Scientist: A histidine sits on one of the target's helices, with a glutamate next door and a valine a turn away. The protein is a bacterial one, annotated as a twin-arginine translocation pathway signal, and this sequence may be just one domain of it.

Target: MNRRQFLTAAAWTPIVVVLGAKLTATIRPYPLQHLLTQLRALKHDALRSSGSWTVSEILQHCAQSIRYSISGYPQAYSALFQNTAGKLALNLFAATGSMHHPLDQPIPGAPALIPELPNDVALHELTFELQQFINWQGPLAPHFAYGSLTKAQYYSVHYLHLQSHLAEIS

Starting minibinder: MTEEERKALLEVVRKYAKEGPMSAIDLFIKAKADYQEFRKKHPKSKLDALEFFYFIYDELEKEQ

The predicted pose of the binder on its target:
């Protein structure tokens, strides 16, 4: 991993995460069914983004993240990063119940987001992928930043990741 | 929409269905390119790019 790749990878990890970790940090299950119900209740034509991405881009990004947990991420950070900074960040997010990361960082190697894709299409894609993940009983692909995860860990990762991005949609 | 336009759109739907499932992103990209070909063949059509895409998107969702 070169310096540029490492600096890009580090953007997915809070700089002070090690100092904030608690001894009892655990991965807690989060109710993705609740998020799915909330997403299905959204009125796509009234949505607004407070961040640098459009509503559609946020929804597309979240859908990509969920789909790749089944189909495989296009690129992955080094095993060294995954087993050190990646796992530390994951433990901190689980302990705090909150994921803090840049909200305009695309998934490494993923296709570009399309700002003009209609909101209802992007929302339907996200709810579809989330439902597919909830129902999925097969093997899961390693996370690009966190490495291999159990279904329960991925359940929590998807919940926290969606929650962080959905905070920019009103 | 004219019957001629509907036939042309259904041909595109059948082509995409043969290619198998694709993401909404990939579909949108392909439909934008095929809309340009549609405009060349149907220069009098009042169908815009979004209407073209939505027709195909809705039809594929029913079949897949």
């Amino acid at each position: 991993m070169n310096r540029r790749q490492f600096l890009t990878a580090a953007a997915w990890t809070p700089i002070v995460v090690v100092l904030g970790a608690k001894l009892t940090a655990t991965i807690r299950p989060y109710p993705l069914q609740h998020l799915l119900t909330q997403l299905r209740a959204l009125k796509h034509d009234a949505l607004r983004s407070s961040g640098s991405w459009t509503v559609s881009e946020i929804l597309q990004h979240c859908a990509q993240s969920i789909r790749y947990s089944i189909s495989g991420y296009p690129q992955a950070y080094s095993a060294l990063f995954q087993n050190t900074a990646g796992k530390l960040a994951l433990n901190l997010f689980a302990a705090t119940g909150s994921m803090h990361h840049p909200l305009d960082q695309p998934i490494p190697g993923a296709p570009a987001l399309i700002p003009e894709l209609p909101n209802d299409v992007a929302l339907h894609e996200l709810t579809f992928e989330l439902q597919q993940f909830i129902n999925w009983q097969g093997p899961l692909a390693p996370h690009f930043a966190y490495g291999s995860l159990t279904k329960a860990q991925y359940y929590s990762v998807h919940y926290l990741h969606l929650q962080s991005h959905l905070a920019e949609i009103s | 929409m004219t019957e001629e336009e509907r036939k042309a759109l259904l041909e595109v739907v059948r082509k995409y269905a043969k290619e198998g499932p694709m993401s909404a992103i990939d579909l949108f990209i392909k439909a934008k390119a095929d809309y340009q070909e549609f405009r060349k063949k149907h220069p009098k059509s009042k169908l815009d790019a979004l209407e073209f895409f939505y027709f195909i998107y809705d039809e594929l969702e029913k079949e897949q």

What do we know about the pair?

Colleague: That histidine is the target's His124, and the model cannot place the 64-residue starting binder with confidence. Every structure and effect here is a computed prediction, plausible but untested by experiment. Each design mutates the template, meaning the best binder so far.

Scientist: What does I25G do, in the binder's second helix?

Colleague: It is a predicted loss. Neither version docks convincingly, so contacts cannot explain it, though glycine generally weakens helices.

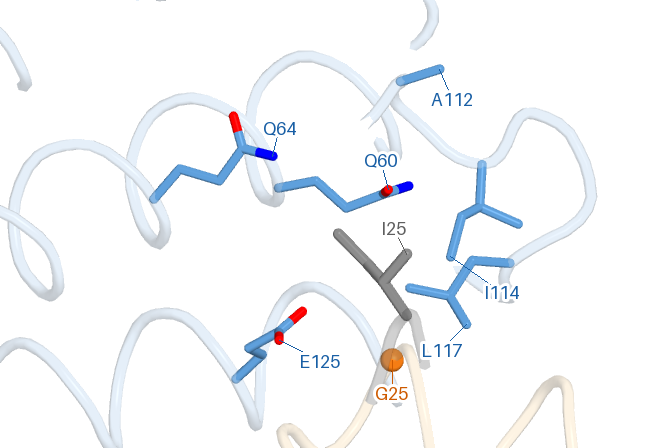
I25G near target Ile114, Leu117 and Glu125, with the old side chain gray, the new one orange and target residues blue. Throughout, dashed lines are the polar contacts of just the one model drawn; the text goes by what most predictions agree on, which may be fewer bonds.

Scientist: And F28M and I29V in that helix, with Y54I in the third?

Colleague: Together they are predicted to diminish binding. The binder still has no reliable placement, and the three effects cannot be separated. We keep the starting sequence.

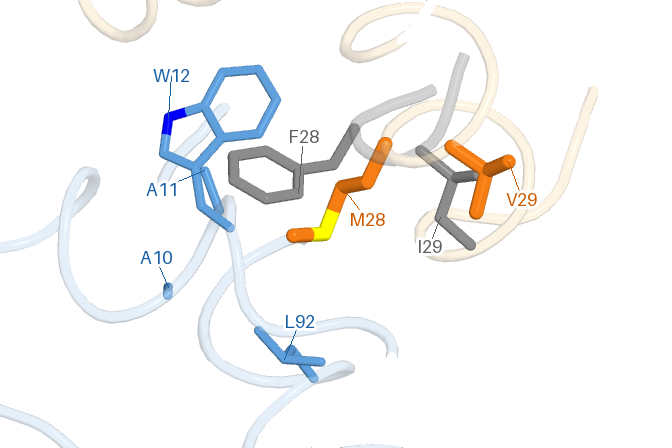
F28M and I29V, with target Ala10, Ala11, Trp12 and Leu92.

Scientist: What about Y54W?

Colleague: That is a large predicted gain, and it becomes the template. The binder now has a defined position, where its Trp54 hydrogen-bonds to the target's Asp120 and lies against Asp120, Val121 and His124. Tryptophan offers a hydrogen-bond donor on a broad ring, which probably suits this partly polar, partly greasy helix face.

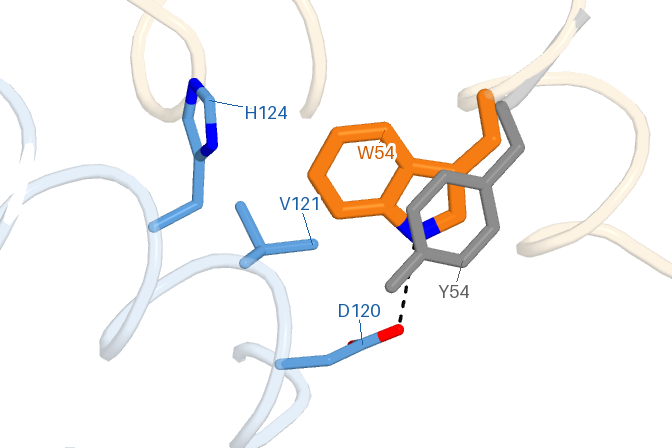
Y54W, with target Asp120, Val121 and His124.

Scientist: How do I25L, F28Q and I29V fare together?

Colleague: They bring a large predicted loss, and the docking becomes uncertain. In the template, binder Ile25 rests against target Leu117 and Glu125, Phe28 covers Leu117, Pro118 and Val121, and Ile29 meets Ile114. That patch is mostly hydrophobic, so glutamine may fit poorly, but no single mutation can be blamed.

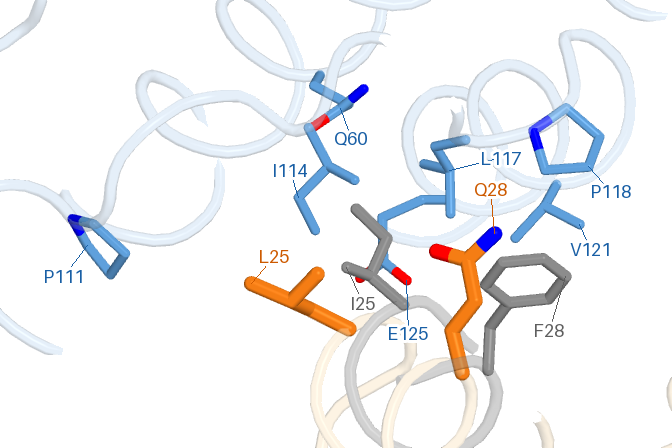
F28Q and I25L, with target Ile114, Leu117, Pro118, Val121 and Glu125.

Scientist: Suppose we combine A24K, F28L and W54L.

Colleague: That is predicted to diminish binding sharply, leaving no dependable arrangement. The binder's Ala24 has a backbone hydrogen bond to target Glu125 in the template, and lysine may crowd that spot. The rings at 28 and 54 also disappear, so there are several possible causes.

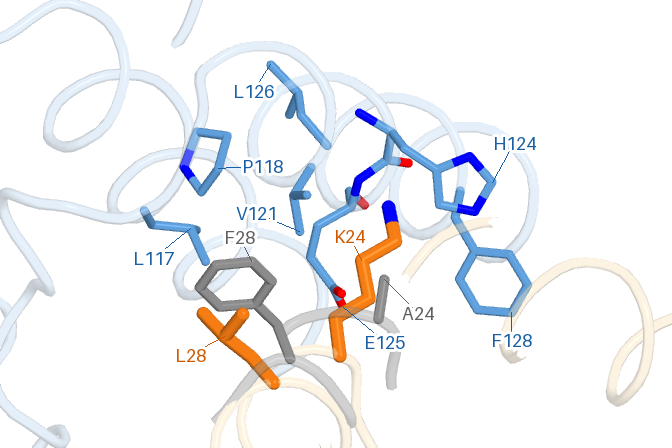
F28L and A24K, with target Leu117, Pro118, Val121, His124 and Glu125.

Scientist: What happens with F28Y?

Colleague: It is predicted to boost binding, and Tyr28 joins Trp54 in the template. Tyrosine covers the target's Leu117, Pro118 and Val121 just as phenylalanine does. No hydrogen bond appears for the hydroxyl, so the contacts leave the gain unexplained.

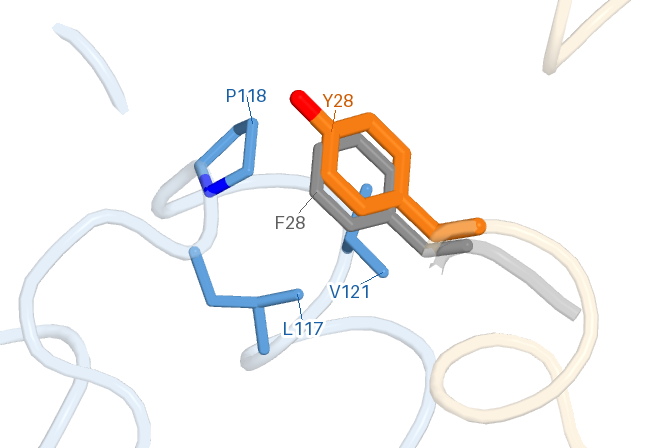
F28Y, with target Leu117, Pro118 and Val121.

Scientist: And Y28L at the same position?

Colleague: A large predicted loss, with the binder no longer settling into a trustworthy position. Leucine is hydrophobic too, so greasiness alone seems insufficient. A flat ring probably spans the target's Leu117, Pro118 and Val121 better than a smaller, branched chain.

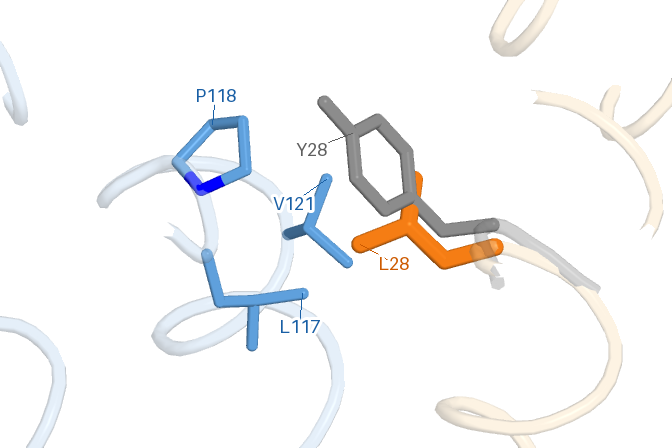
Y28L, with target Leu117, Pro118 and Val121.

Scientist: What does K18R do, in the first helix?

Colleague: Predicted binding is essentially unchanged. Both side chains are positive, and neither makes lasting contact with the target. The template keeps its lysine.

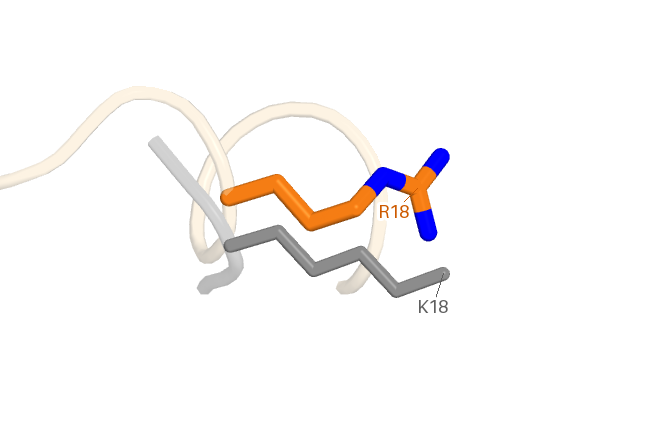
K18R, with no target residue close enough to draw.

Scientist: How about K32L, in the second helix?

Colleague: The result is a predicted loss. Binder Lys32 forms a salt bridge with target Glu116, whereas uncharged leucine finds no stable partner. The template's hydrogen bond from the Ile25 backbone to target Glu125 also goes, so the cost may extend beyond the charge pair.

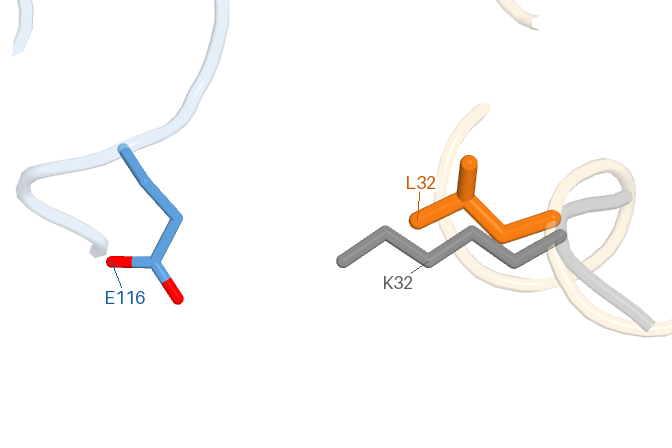
K32L, with target Glu116.

Scientist: Take S23L, L50P and Y57K together.

Colleague: They are predicted to diminish binding greatly, and the model loses confidence in the docking. In the template, the binder's loop residue Ser23 only grazes target Arg67 and Glu125. On its third helix, Leu50 leans on Pro118 and Asp120, while Tyr57 touches and hydrogen-bonds to His124. Proline could distort that helix and lysine removes a ring, but their shares are unknown.

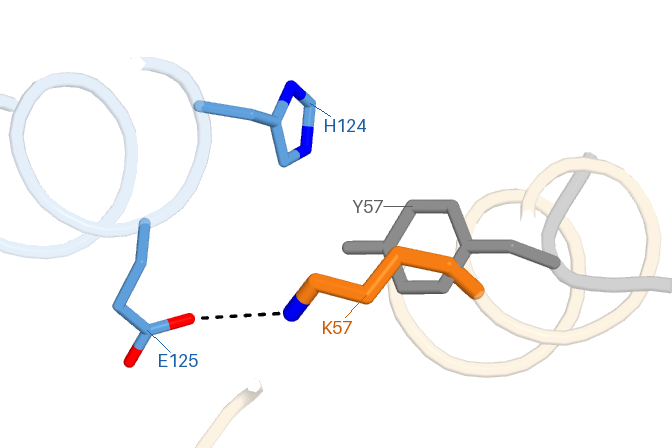
Y57K, with target His124 and Glu125.

Scientist: What about I25H alone?

Colleague: It gives a large predicted loss. Histidine keeps the backbone hydrogen bond to target Glu125 and still meets Leu117, but its packing shifts from Glu125 to Ile114. Neighboring binder Ala24 loses its own backbone bond to Glu125. A polar ring may sit awkwardly where isoleucine fits.

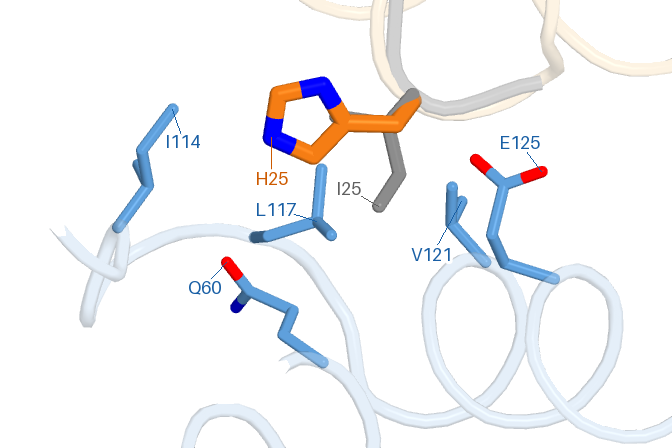
I25H, with target Ile114, Leu117 and Glu125.

Scientist: And F53Y, in the third helix?

Colleague: This hydroxyl is predicted to diminish binding. Either ring contacts target Val121, but with tyrosine the binder loses the Ile25 backbone bond to Glu125 and the Lys32 bridge to Glu116. The added polar group may nudge the binder out of register.

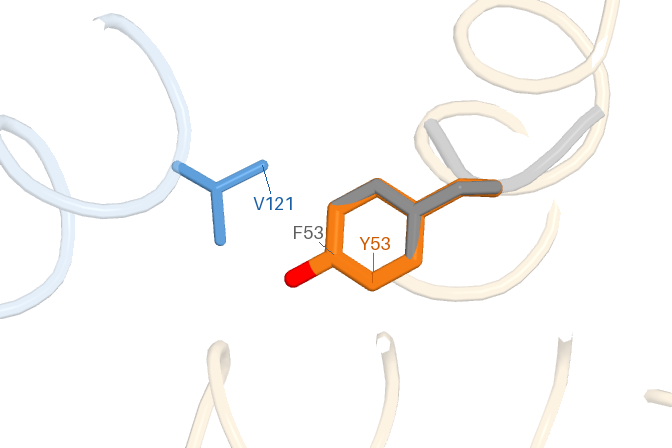
F53Y, with target Val121.

Scientist: What comes of A24V?

Colleague: A large predicted loss. Valine adds packing against target His124 and Glu125, but the backbone bonds from binder positions 24 and 25 to Glu125 vanish, as does the Lys32 salt bridge. Its branched shape may disturb how the start of this helix meets the glutamate.

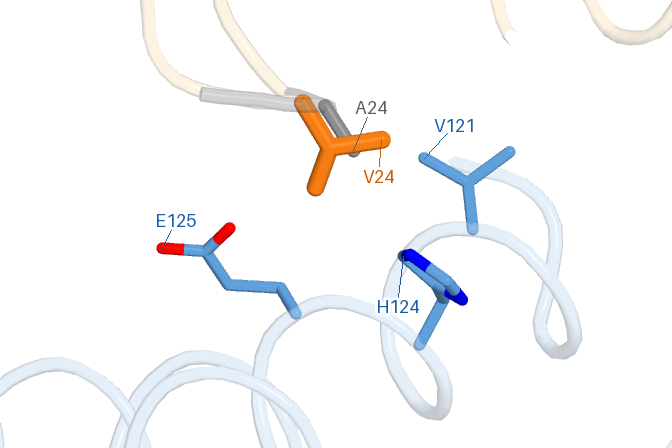
A24V, with target Val121, His124 and Glu125.

Scientist: How does a design with I25W, Y28K and Y57R do?

Colleague: It is predicted to diminish binding severely, and no credible complex emerges. Bulky tryptophan replaces the isoleucine beside target Leu117, while flexible positive chains replace the rings on Pro118 and His124. Any of these could be responsible.

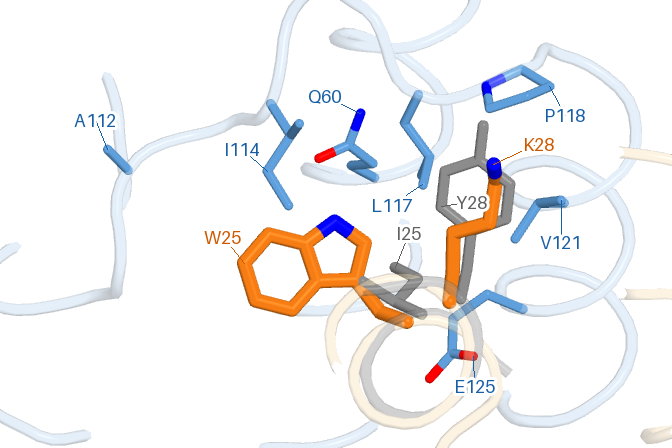
I25W and Y28K, with target Leu117, Pro118, Val121 and Glu125.

Scientist: What about W54N?

Colleague: That is a predicted loss. Asparagine retains the hydrogen bond to target Asp120, but not the packing against Asp120, Val121 and His124. Binder Ala24 and Phe53 now reach His124, while Ile29 leaves Ile114 and the Lys32 bridge breaks. The hydrogen bond alone apparently cannot stand in for a ring.

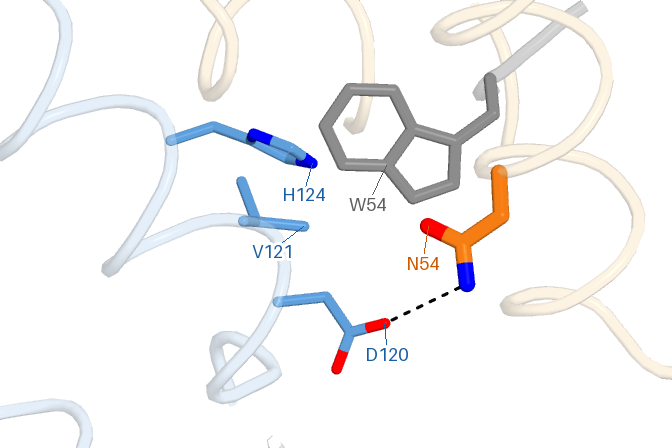
W54N, with target Asp120, Val121 and His124.

Scientist: And L50E?

Colleague: It is predicted to diminish binding. Leucine nestles against the target's Pro118 and Asp120. Glutamate gives that up and brings a negative charge close to Asp120, so repulsion is a likely contributor.

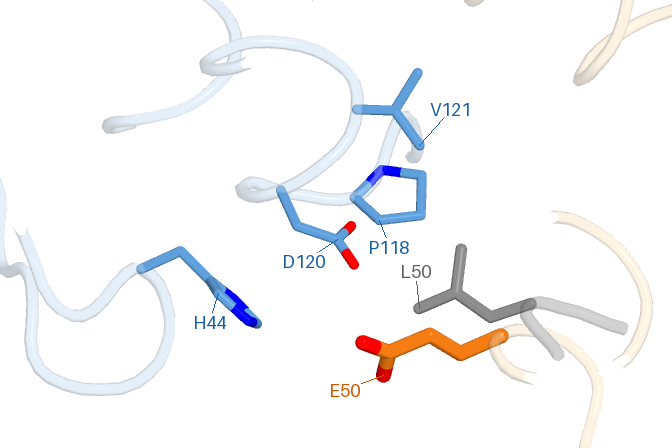
L50E, with target His44, Pro118, Asp120 and Val121.

Scientist: What do A24E, I25T and Y57I do together?

Colleague: They produce a large predicted loss, despite new hydrogen bonds. Binder Glu24 bonds to target His124 and the Glu125 backbone, Thr25 adds a side-chain bond to Glu125, and binder Glu61 reaches His124. But Ile57 only brushes His124, Leu50 leaves Asp120, and the Lys32 bridge goes. Polar groups must shed water to pair up, so the new bonds may not repay the lost contacts.

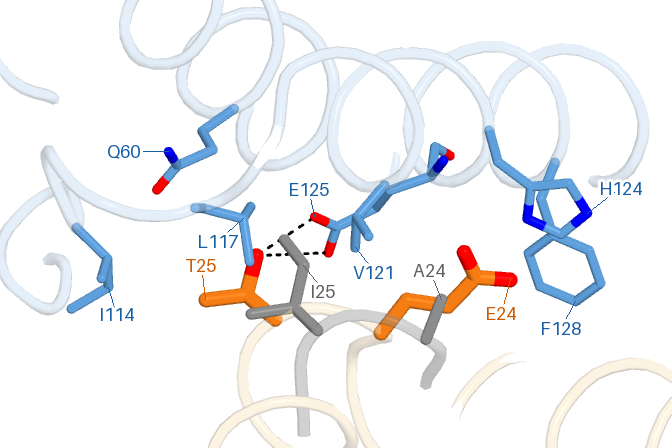
I25T and A24E, with target Ile114, Leu117, His124 and Glu125.

Scientist: And A24P, F53W and W54Y?

Colleague: This combination is a predicted gain and becomes the template. Binder Pro24 gives up alanine's backbone hydrogen bond but fits against target His124, Glu125 and Phe128, and proline is often comfortable at a helix's start. Trp53 reaches His124 as well as Val121, while Tyr54 leaves Val121 but keeps His124 and the bond to Asp120.

Binder Ser23 now hydrogen-bonds to Arg67 and Glu125 and touches Phe128, although the Ile29 contact and Lys32 bridge are lost. The larger ring at 53 may compensate for the smaller one at 54, but no mutation can be credited alone.

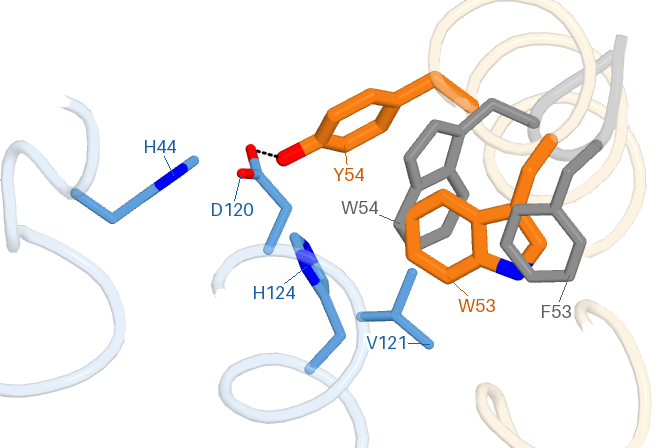
W54Y and F53W, with target Asp120, Val121 and His124.

Scientist: What does S23H do?

Colleague: It is predicted to diminish binding. Histidine keeps serine's hydrogen bonds to target Arg67 and Glu125 and its contact with Phe128, adding a bond to Glu129 and more packing. The contacts do not account for the loss, and serine stays.

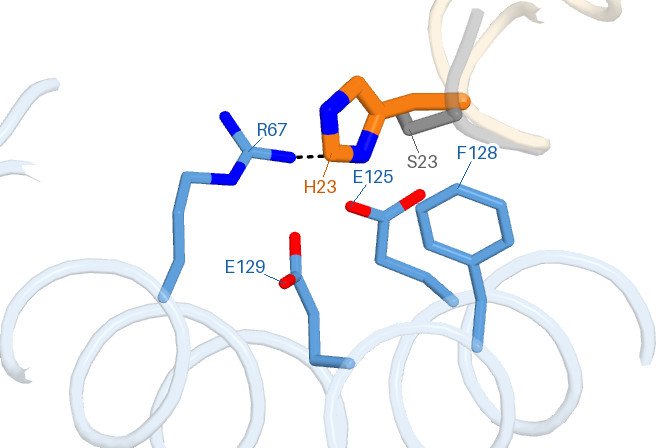
S23H, with target Arg67, Glu125, Phe128 and Glu129.

Scientist: Which design is best overall?

Colleague: The one carrying A24P, F28Y and F53W, with position 54 back to its original tyrosine. It has a confidently modelled interface and a large predicted gain over the start.

Final sequence: MTEEERKALLEVVRKYAKEGPMSPIDLYIKAKADYQEFRKKHPKSKLDALEFWYFIYDELEKEQ

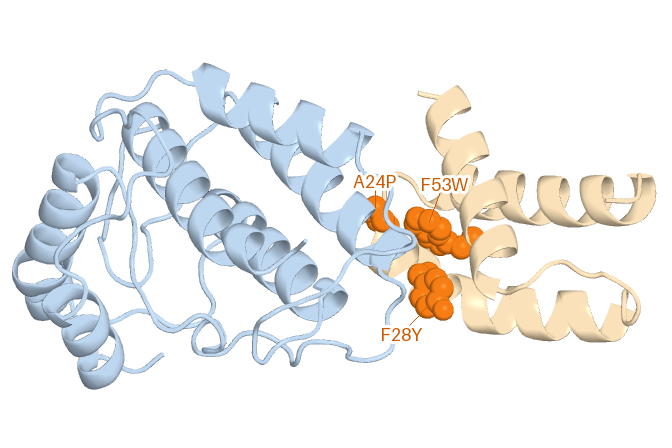
The final complex, with the target pale blue, the binder pale orange and side chains that differ from the start as orange spheres.

Scientist: So what does this target want from a binder?

Colleague: The predictions favor aromatic coverage from the target's Leu117 to His124. That means a ring at binder position 28, preferably tyrosine, over Leu117, Pro118 and Val121, with Trp53, Tyr54 and Tyr57 around His124. Position 54 does best with a ring that also hydrogen-bonds to Asp120, though the choice between tryptophan and tyrosine seems to depend on the other mutations. Leu50 supplies nonpolar contact with Pro118.

Near the target's Glu125, they favor a small polar Ser23, Pro24 in this combination, and Ile25 with its backbone bonded to the glutamate. Lys32's bridge to Glu116 seems useful in earlier templates, but the best design does without it.

They disfavor a negative charge at 50, leucine at 28, asparagine at 54, tyrosine at 53, valine at 24, and histidine at 23 or 25. Extra hydrogen bonds alone do not ensure a predicted gain.